Shaping a minibinder against Ribonuclease Y

The surface that the binder covers on Ribonuclease Y from Methanosarcinaceae is built from several helices and the loops between them. It mixes positively charged side chains with hydrophobic ones, and its glycines leave stretches of backbone exposed.

The target sequence is: MISREKALQILKEEGCEEKVIAHCCVVSEVAVCLARKNIEAGRDVNVEFVEIGGLLHDLGRARSHGMDHAVIGAELAQKYNLDDAILKIIKKHIGAGLTPEEANYFGLPADDYMPRTWEEKIVAHADNIVKGDEVISLKKRLKILKERGVDKESRKRVKELAHEVDFETSDEMDDRIKDKSPVFIKK

The starting binder, 86 residues long, is: DEEDEEADLALLRRVLRRLFRDNERAFERMVRMLGNREYLRELVRFLRERGIEDEEAIFDFFAQIYGAAGGDGDAFAAALYYYMQA

Here is the predicted structure of the unmutated complex.
């Protein structure tokens, strides 16, 4: 397993912008917090896969800002001898995953883009509650999605994913995030 | 600034009018969404970062997205959002 420092080095070496790296760091920290809560709930979660998968989830933005960044990111990550589980986290992180119809619509290779493992679900959800380098509520994310024209079924999957892996999608969860590291402290 | 934003909005409205000439609902929806100045700024920044700056370049880009959507105006809005976001 590569270290956090190596993962950050990979992002820099491939040419990710500083704002992308900052975003990935926040997503990774949120995802690790979620992973620990899921473990407390009795789920088998590999925290190292969540941490590294969270750090690398947007690696493909070194090459593309389109929907294919998840696929490109997984391809770039292959050359660093990473566990296949991490490659799948990267590939499956868009929204609450992409249905076969959505993936085809976006011109992505035929493949499975739906989060299946706890690690995959946790990172995808963590990404949904981070805007730039700022943690936001699920309610705010759902409002943005609606205002930006994301369809009702896609928004429902985002909500269902959140309820599955983030047991505290209420105001109580927002307060706990604010009490964590400086990166997670938000008003 | 506001003058630049009004020029950007006018340019995007012309492109959207062409793109959705036969789909008034899609045109009105997108124009309403661009009334959100944060979204307008994000979209313009996104386009500039990719060198997609003049009317024909923007039209070609949006047409590619719209064609991939099968001419579905609702699918176009979602596709554009995901192109712009992680």
């Amino acid at each position: 397993m590569i270290s956090r420092e190596k993962a950050l080095q990979i992002l820099k070496e491939e040419g990710c912008e500083e704002k992308v790296i900052a975003h990935c760091c926040v997503v990774s920290e949120v995802a690790v917090c979620l992973a620990r809560k899921n473990i407390e709930a009795g789920r088998d979660v590999n925290v190292e896969f969540v941490e590294i998968g969270g750090l690398l989830h947007d690696l493909g933005r070194a090459r593309s800002h389109g929907m294919d960044h998840a696929v490109i990111g997984a391809e770039l990550a292959q050359k660093y001898n990473l566990d296949d589980a991490i490659l799948k986290i990267i590939k499956k992180h868009i929204g609450a995953g992409l249905t076969p119809e959505e993936a085809n619509y976006f011109g992505l290779p035929a493949d499975d883009y739906m989060p299946r493992t706890w690690e995959e679900k946790i990172v995808a959800h963590a990404d949904n509650i981070v805007k730039g380098d700022e943690v936001i509520s699920l309610k705010k994310r759902l409002k943005i999605l609606k205002e930006r024209g994301v369809d009702k079924e896609s928004r429902k999957r985002v909500k269902e994913l959140a309820h599955e892996v983030d047991f505290e999608t209420s105001d109580e969860m927002d307060d706990r995030i604010k009490d964590k590291s400086p990166v997670f402290i938000k008003k | 600034d506001e003058e630049d934003e009004e020029a950007d909005l006018a340019l995007l409205r012309r492109v959207l009018r062409r793109l959705f000439r036969d789909n008034e609902r899609a045109f009105e929806r997108m124009v309403r969404m661009l009334g959100n100045r944060e979204y307008l700024r994000e979209l313009v920044r996104f386009l500039r970062e990719r060198g997609i700056e003049d009317e024909e370049a923007i039209f070609d880009f949006f047409a590619q997205i719209y064609g991939a959507a099968g001419g579905d105006g609702d699918a176009f809005a979602a596709a554009l959002y995901y192109y712009m976001q992680a």

All structures and binding effects described here come from a structure prediction model, and none has been measured in a laboratory. Each candidate is made from the best design so far, called the reference, and is compared with it.

The first candidate changes A to V at position 86 and is expected to be a stronger binder. The starting design has no reliable placement on the target, whereas the new valine, at the very end of the chain, rests against target K19, V20 and H23. Its larger hydrophobic surface probably helps to anchor that end. This candidate becomes the reference.

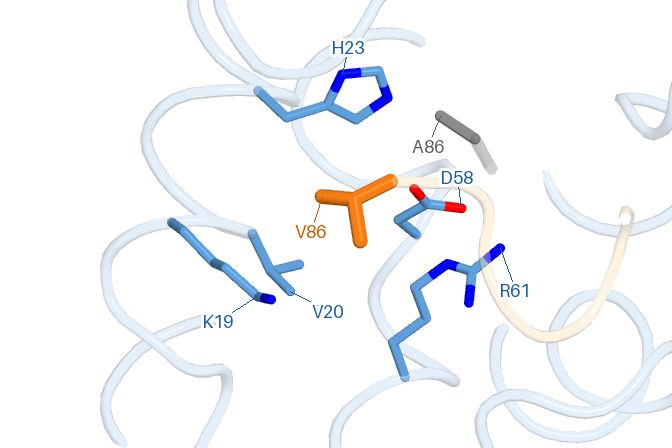
A to V at position 86 near target K19, V20, H23, D58 and R61, with the old binder laid onto the new pose, the old side chain gray, the new one orange and target residues blue. The close-ups each come from a single predicted structure, whose polar contacts are dashed; only those that persist from model to model count as bonds in the text.

Changing Y to W at position 81 together with Y to N at position 83 gives a large predicted loss. Both sit in binder helix 5. Y81 hydrogen-bonds to target R141 and lies against I144, L145, R148 and V150, while binder Y83 covers target H65 and G66. After the edits, the model cannot place the binder with confidence. Tryptophan may be too bulky or asparagine too small, but their effects cannot be separated. Neither is kept.

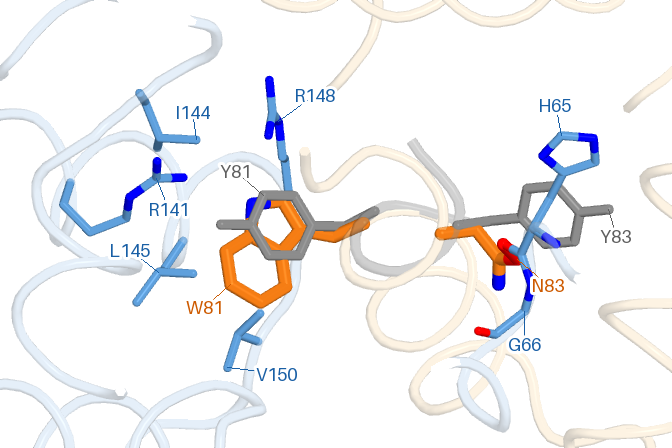
Y to W at position 81 and Y to N at position 83, with target H65, G66, R141, I144, L145, R148 and V150.

The edit M to I at position 33, in helix 2, comes out far ahead in the prediction and is carried forward. Both side chains touch target R148, so the contacts do not explain the gain. One possibility is that the less flexible isoleucine holds this part of the binder more firmly.

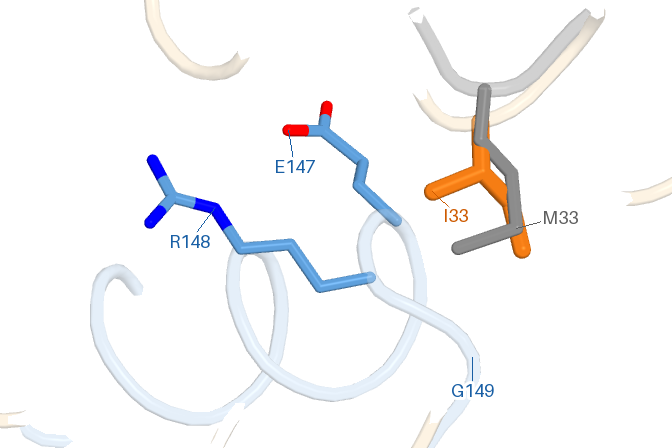
M to I at position 33, beside target E147, R148 and G149.

Next, A to M at position 78 brings a predicted gain and joins the reference. The alanine in helix 5 only grazes target F106, G149 and V150, while methionine is long enough to settle against the F106 ring. Binder Y82 also picks up target G95, and binder V86 renews contact with target K19. A flexible hydrophobic side chain seems to fill space that alanine leaves open.

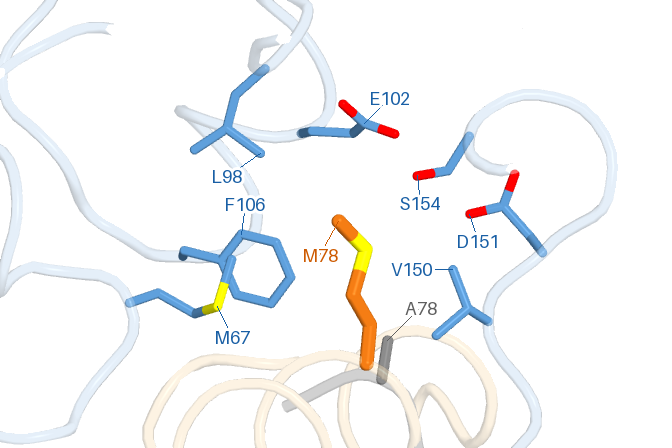
A to M at position 78, with target residues including M67, L98, F106 and V150.

A candidate with Y to F at position 39 and Y to A at position 83 is expected to be a weaker binder. Residue 39, in helix 3, still leans on target R148. Binder A83 retains the backbone hydrogen bond to target R61 and the contact with H65, but no longer reaches G66, and binder V86 loses target H23. This pair alone cannot show which edit is costly, and the reference stays.

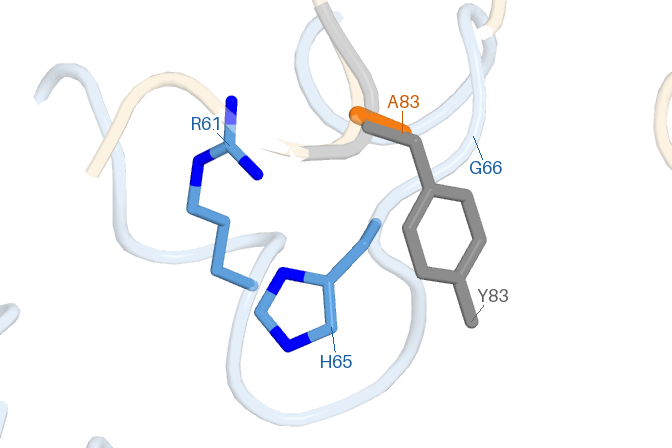
Y to A at position 83, with target R61, H65 and G66.

With Y to H at position 81, predicted binding is essentially unchanged. Histidine stays against target L145, R148 and V150, gives up I144, and hydrogen-bonds to R148 in place of R141. Meanwhile binder Q85 takes up a hydrogen bond to target R141, and the backbone of binder V86 bonds to that of target G132. These additions may offset the smaller ring. The reference keeps its tyrosine.

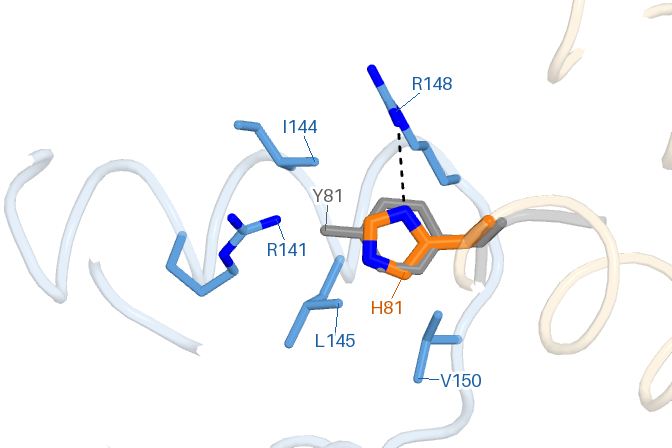
Y to H at position 81, among target R141, I144, L145, R148 and V150.

On its own, Y to F at position 39 comes out behind in the prediction and is dropped. The ring still meets target R148. Elsewhere, binder R50 loses its salt bridge to target E17 and binder V86 leaves target H23, although binder Q85 gains a hydrogen bond to target R141. The tyrosine hydroxyl may therefore help indirectly, by positioning the binder. Its removal could also account for the earlier loss alongside binder A83.

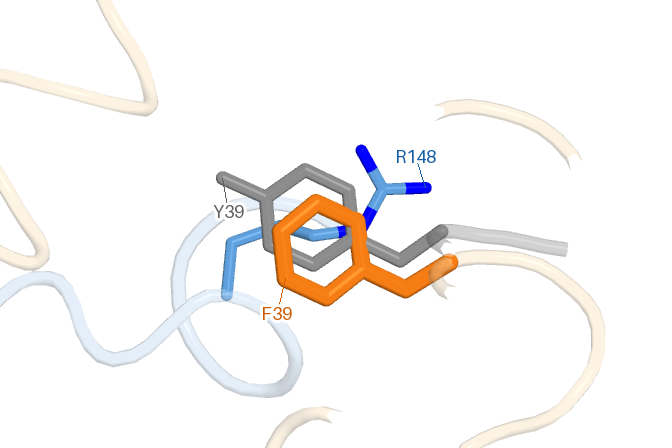
Y to F at position 39, next to target R148.

Changing Y to S at position 82 produces a predicted loss. This helix 5 tyrosine lies across target M67, I94 and G95. Serine preserves the backbone hydrogen bond to target R61 and bonds to the backbone of H65 and G66, but the ring's packing disappears. Neighbouring contacts shift as well, with binder Y83 and Q85 losing their backbone bonds to target R61. The new polar contacts apparently cannot replace hydrophobic coverage, and tyrosine stays.

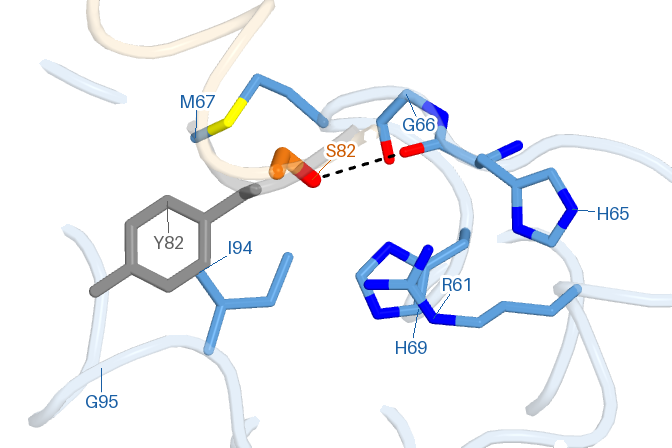
Y to S at position 82, with target R61, H65, G66, M67, H69, I94 and G95.

The next candidate combines A to Y at position 79 with V to P at position 86 and is expected to be a stronger binder. In helix 5, A79 only brushes target M67 and F106, whereas tyrosine fits against both, adds G66 and hydrogen-bonds to the M67 backbone. Proline keeps target H23 and exchanges K19 and V20 for R61. Binder M78 also reaches target V150, though the salt bridge from binder R50 and the backbone bond from binder Y83 are lost. Better filling and a stiffer chain end are both plausible causes, and both edits enter the reference.

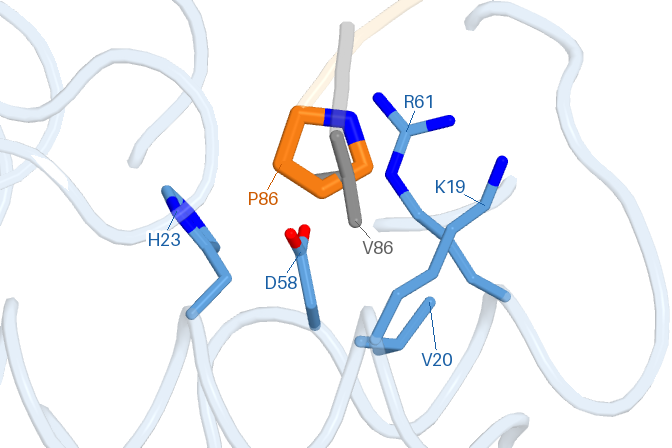
V to P at position 86, near target K19, V20, H23, D58 and R61.

On this new reference, Y to H at position 81 gives a large predicted loss and is discarded. Histidine again trades target R141 for R148 as its hydrogen-bond partner and loses I144, but now it loses V150 too, and binder Q85 gains no bond to target R141. Binder A77 also leaves target G149, and binder P86 shifts from target R61 to V20 and G132. The cost of the smaller ring seems to depend on whether its neighbours compensate.

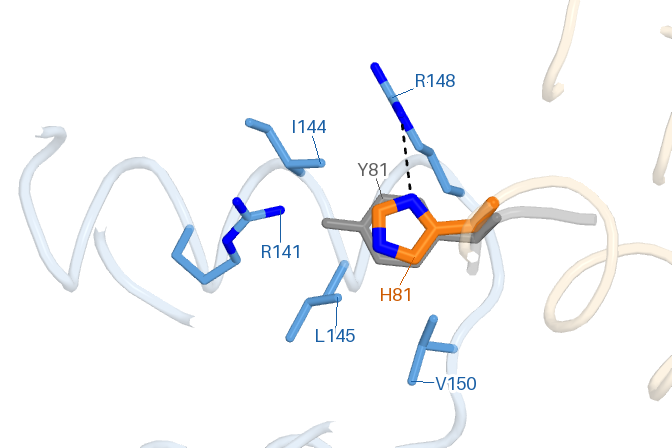
Y to H at position 81, with target R141, I144, L145, R148 and V150.

The edit M to V at position 84 falls far behind in the prediction, so methionine remains. Neither side chain has a lasting contact with the target. Even so, binder Y79 loses target G66 and its bond to the M67 backbone, and binder A77 loses target G149, despite new salt bridges elsewhere. Valine branches close to the backbone and is less favourable in helices, so it may disturb helix 5 or its packing within the binder.

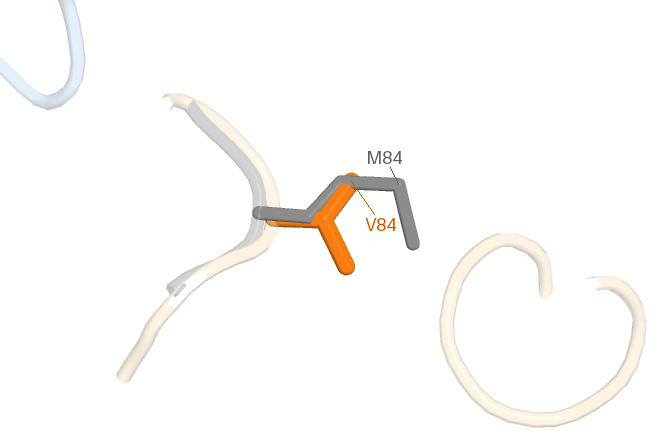
M to V at position 84, with no target residue near enough to be drawn.

Changing R to A at position 50, in helix 3, leaves the prediction about level. The arginine sits near the similarly charged target K19, and alanine removes that pairing without making a steady contact of its own. Any repulsion here appears to cost little, and the edit is not adopted.

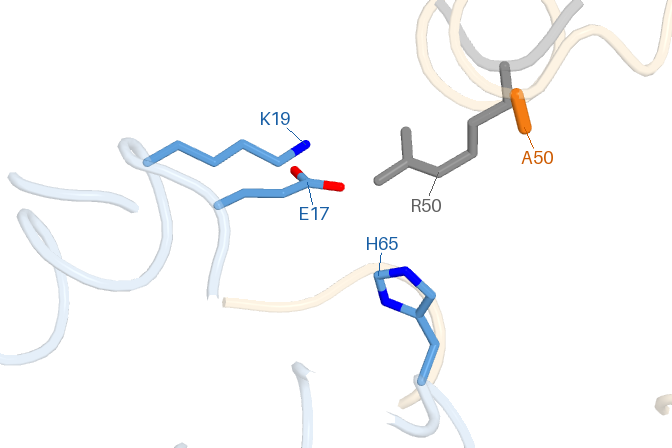
R to A at position 50, with target E17, K19 and H65.

With Q to E at position 85, the candidate is expected to be a weaker binder. This residue in the terminal loop keeps its backbone bond to target R61 and gains salt bridges to K131, R141 and R148. However, packing is lost between binder A77 and target G149, binder Y81 and target I144, and binder P86 and target R61. The attraction may draw the binder out of its close fit, so complementary charge is no guarantee of improvement. Glutamine is retained.

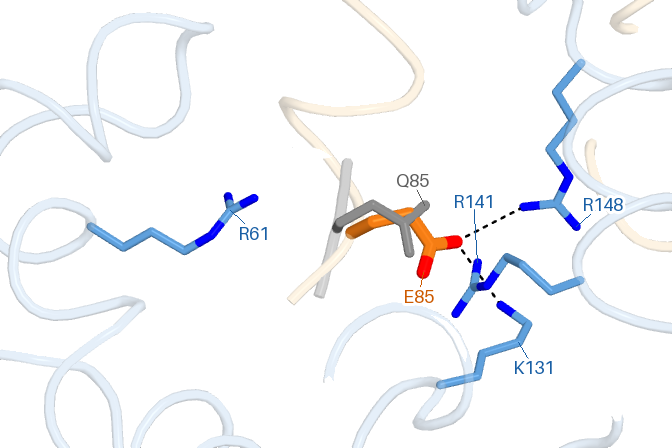
Q to E at position 85, among target R61, K131, R141 and R148.

A large predicted loss follows from Y to D at position 82. Aspartate forms a salt bridge with target R61 and still touches M67, but gives up I94 and G95. Binder Y79 and Y81 lose some of their contacts too. As with serine, a short polar side chain seems a poor substitute for the ring, and burying a charge may add to the penalty. The reference is unchanged.

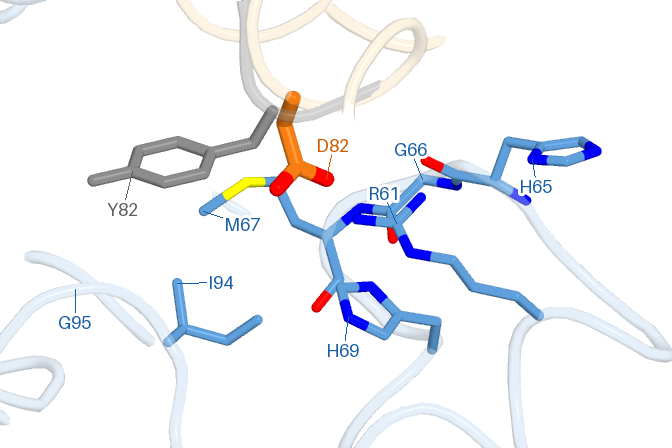
Y to D at position 82, with target residues including R61, M67, I94 and G95.

The edit A to L at position 75 makes no clear difference to predicted binding. Alanine, in helix 5, already touches target Y105, and leucine extends that contact to F106. Binder M78 and Y79 both cover that phenylalanine, which may leave little to gain. Alanine stays.

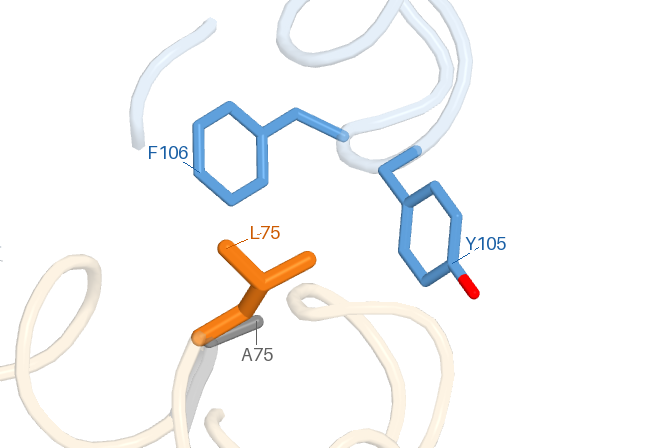
A to L at position 75, beside target Y105 and F106.

Changing D to E at position 72 comes out even in the prediction and is not carried forward. The aspartate, in a binder loop, rests on target Y105 and hydrogen-bonds to it, while the longer glutamate finds no stable partner. This suggests that the contact contributes little.

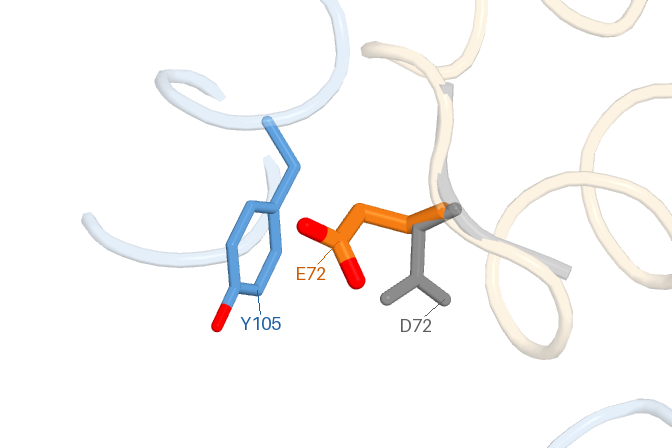
D to E at position 72, next to target Y105.

Combining Y to H at position 81 with Q to K at position 85 leaves predicted binding about the same, and the reference stands. Histidine lacks the tyrosine's contacts with target R141 and I144, but touches L145, R148 and V150 and hydrogen-bonds to R148. Lysine keeps the backbone bond to target R61 and reaches D127, forming a salt bridge and a bond to its backbone, despite lying near the positive R141. Since histidine alone does far worse on this same reference, lysine appears to compensate. Its effect alongside binder Y81 is untested.

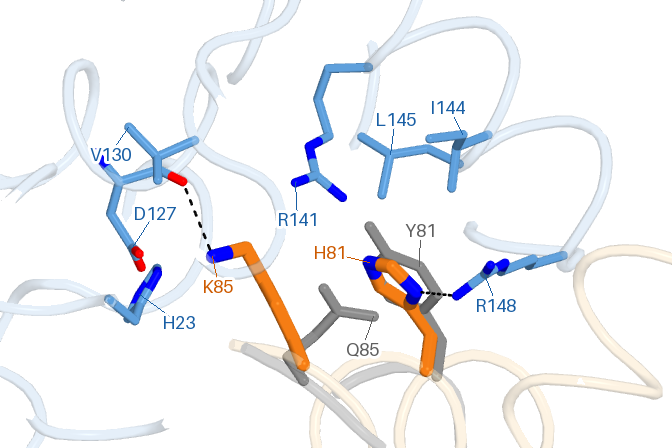
Y to H at position 81 and Q to K at position 85, with target residues including D127, R141, L145 and R148.

For A to S at position 77, the prediction shows neither a clear gain nor a loss. Both residues sit against target G149 from helix 5, and serine adds a hydrogen bond to its backbone. That bond may only repay the cost of taking the hydroxyl out of water. The edit is left out.

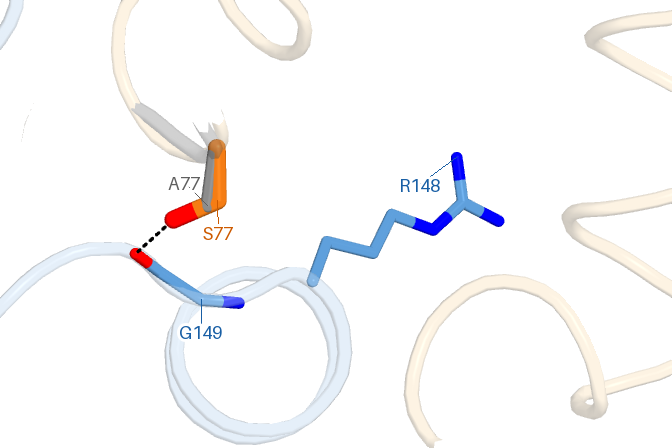
A to S at position 77, with target R148 and G149.

The best design overall carries M to I at position 33, A to M at position 78, A to Y at position 79 and, by way of valine, A to P at position 86. It comes out far ahead of the start in the prediction, with a confidently modelled interface.

Its sequence is: DEEDEEADLALLRRVLRRLFRDNERAFERMVRILGNREYLRELVRFLRERGIEDEEAIFDFFAQIYGAAGGDGDAFAMYLYYYMQP

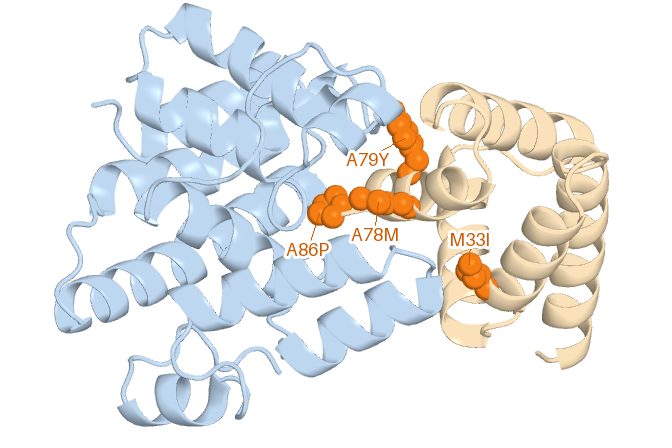
The whole final complex, with the target pale blue, the binder pale orange and side chains that differ from the start shown as orange spheres.

The predictions favor a binder whose helix 5 carries the interface with large aromatic and hydrophobic side chains. Binder Y82 covers target M67, I94 and G95, and binder Y81 lies on target I144, L145, R148 and V150 while bonding to R141. Methionine at position 78 reaches target F106, and tyrosine at 79 and proline at 86 are supported as a pair. Beside target R148, the predictions prefer isoleucine at binder position 33 and tyrosine at 39, and away from the interface they prefer methionine to valine at 84.

They disfavor short polar residues at binder position 82, glutamate at 85, tryptophan at 81 combined with asparagine at 83, and histidine at 81 without compensating neighbours. The edits tried at 50, 72, 75 and 77 are tolerated but bring no clear benefit. On this surface, added salt bridges and hydrogen bonds are not expected to improve binding when they come at the expense of close packing.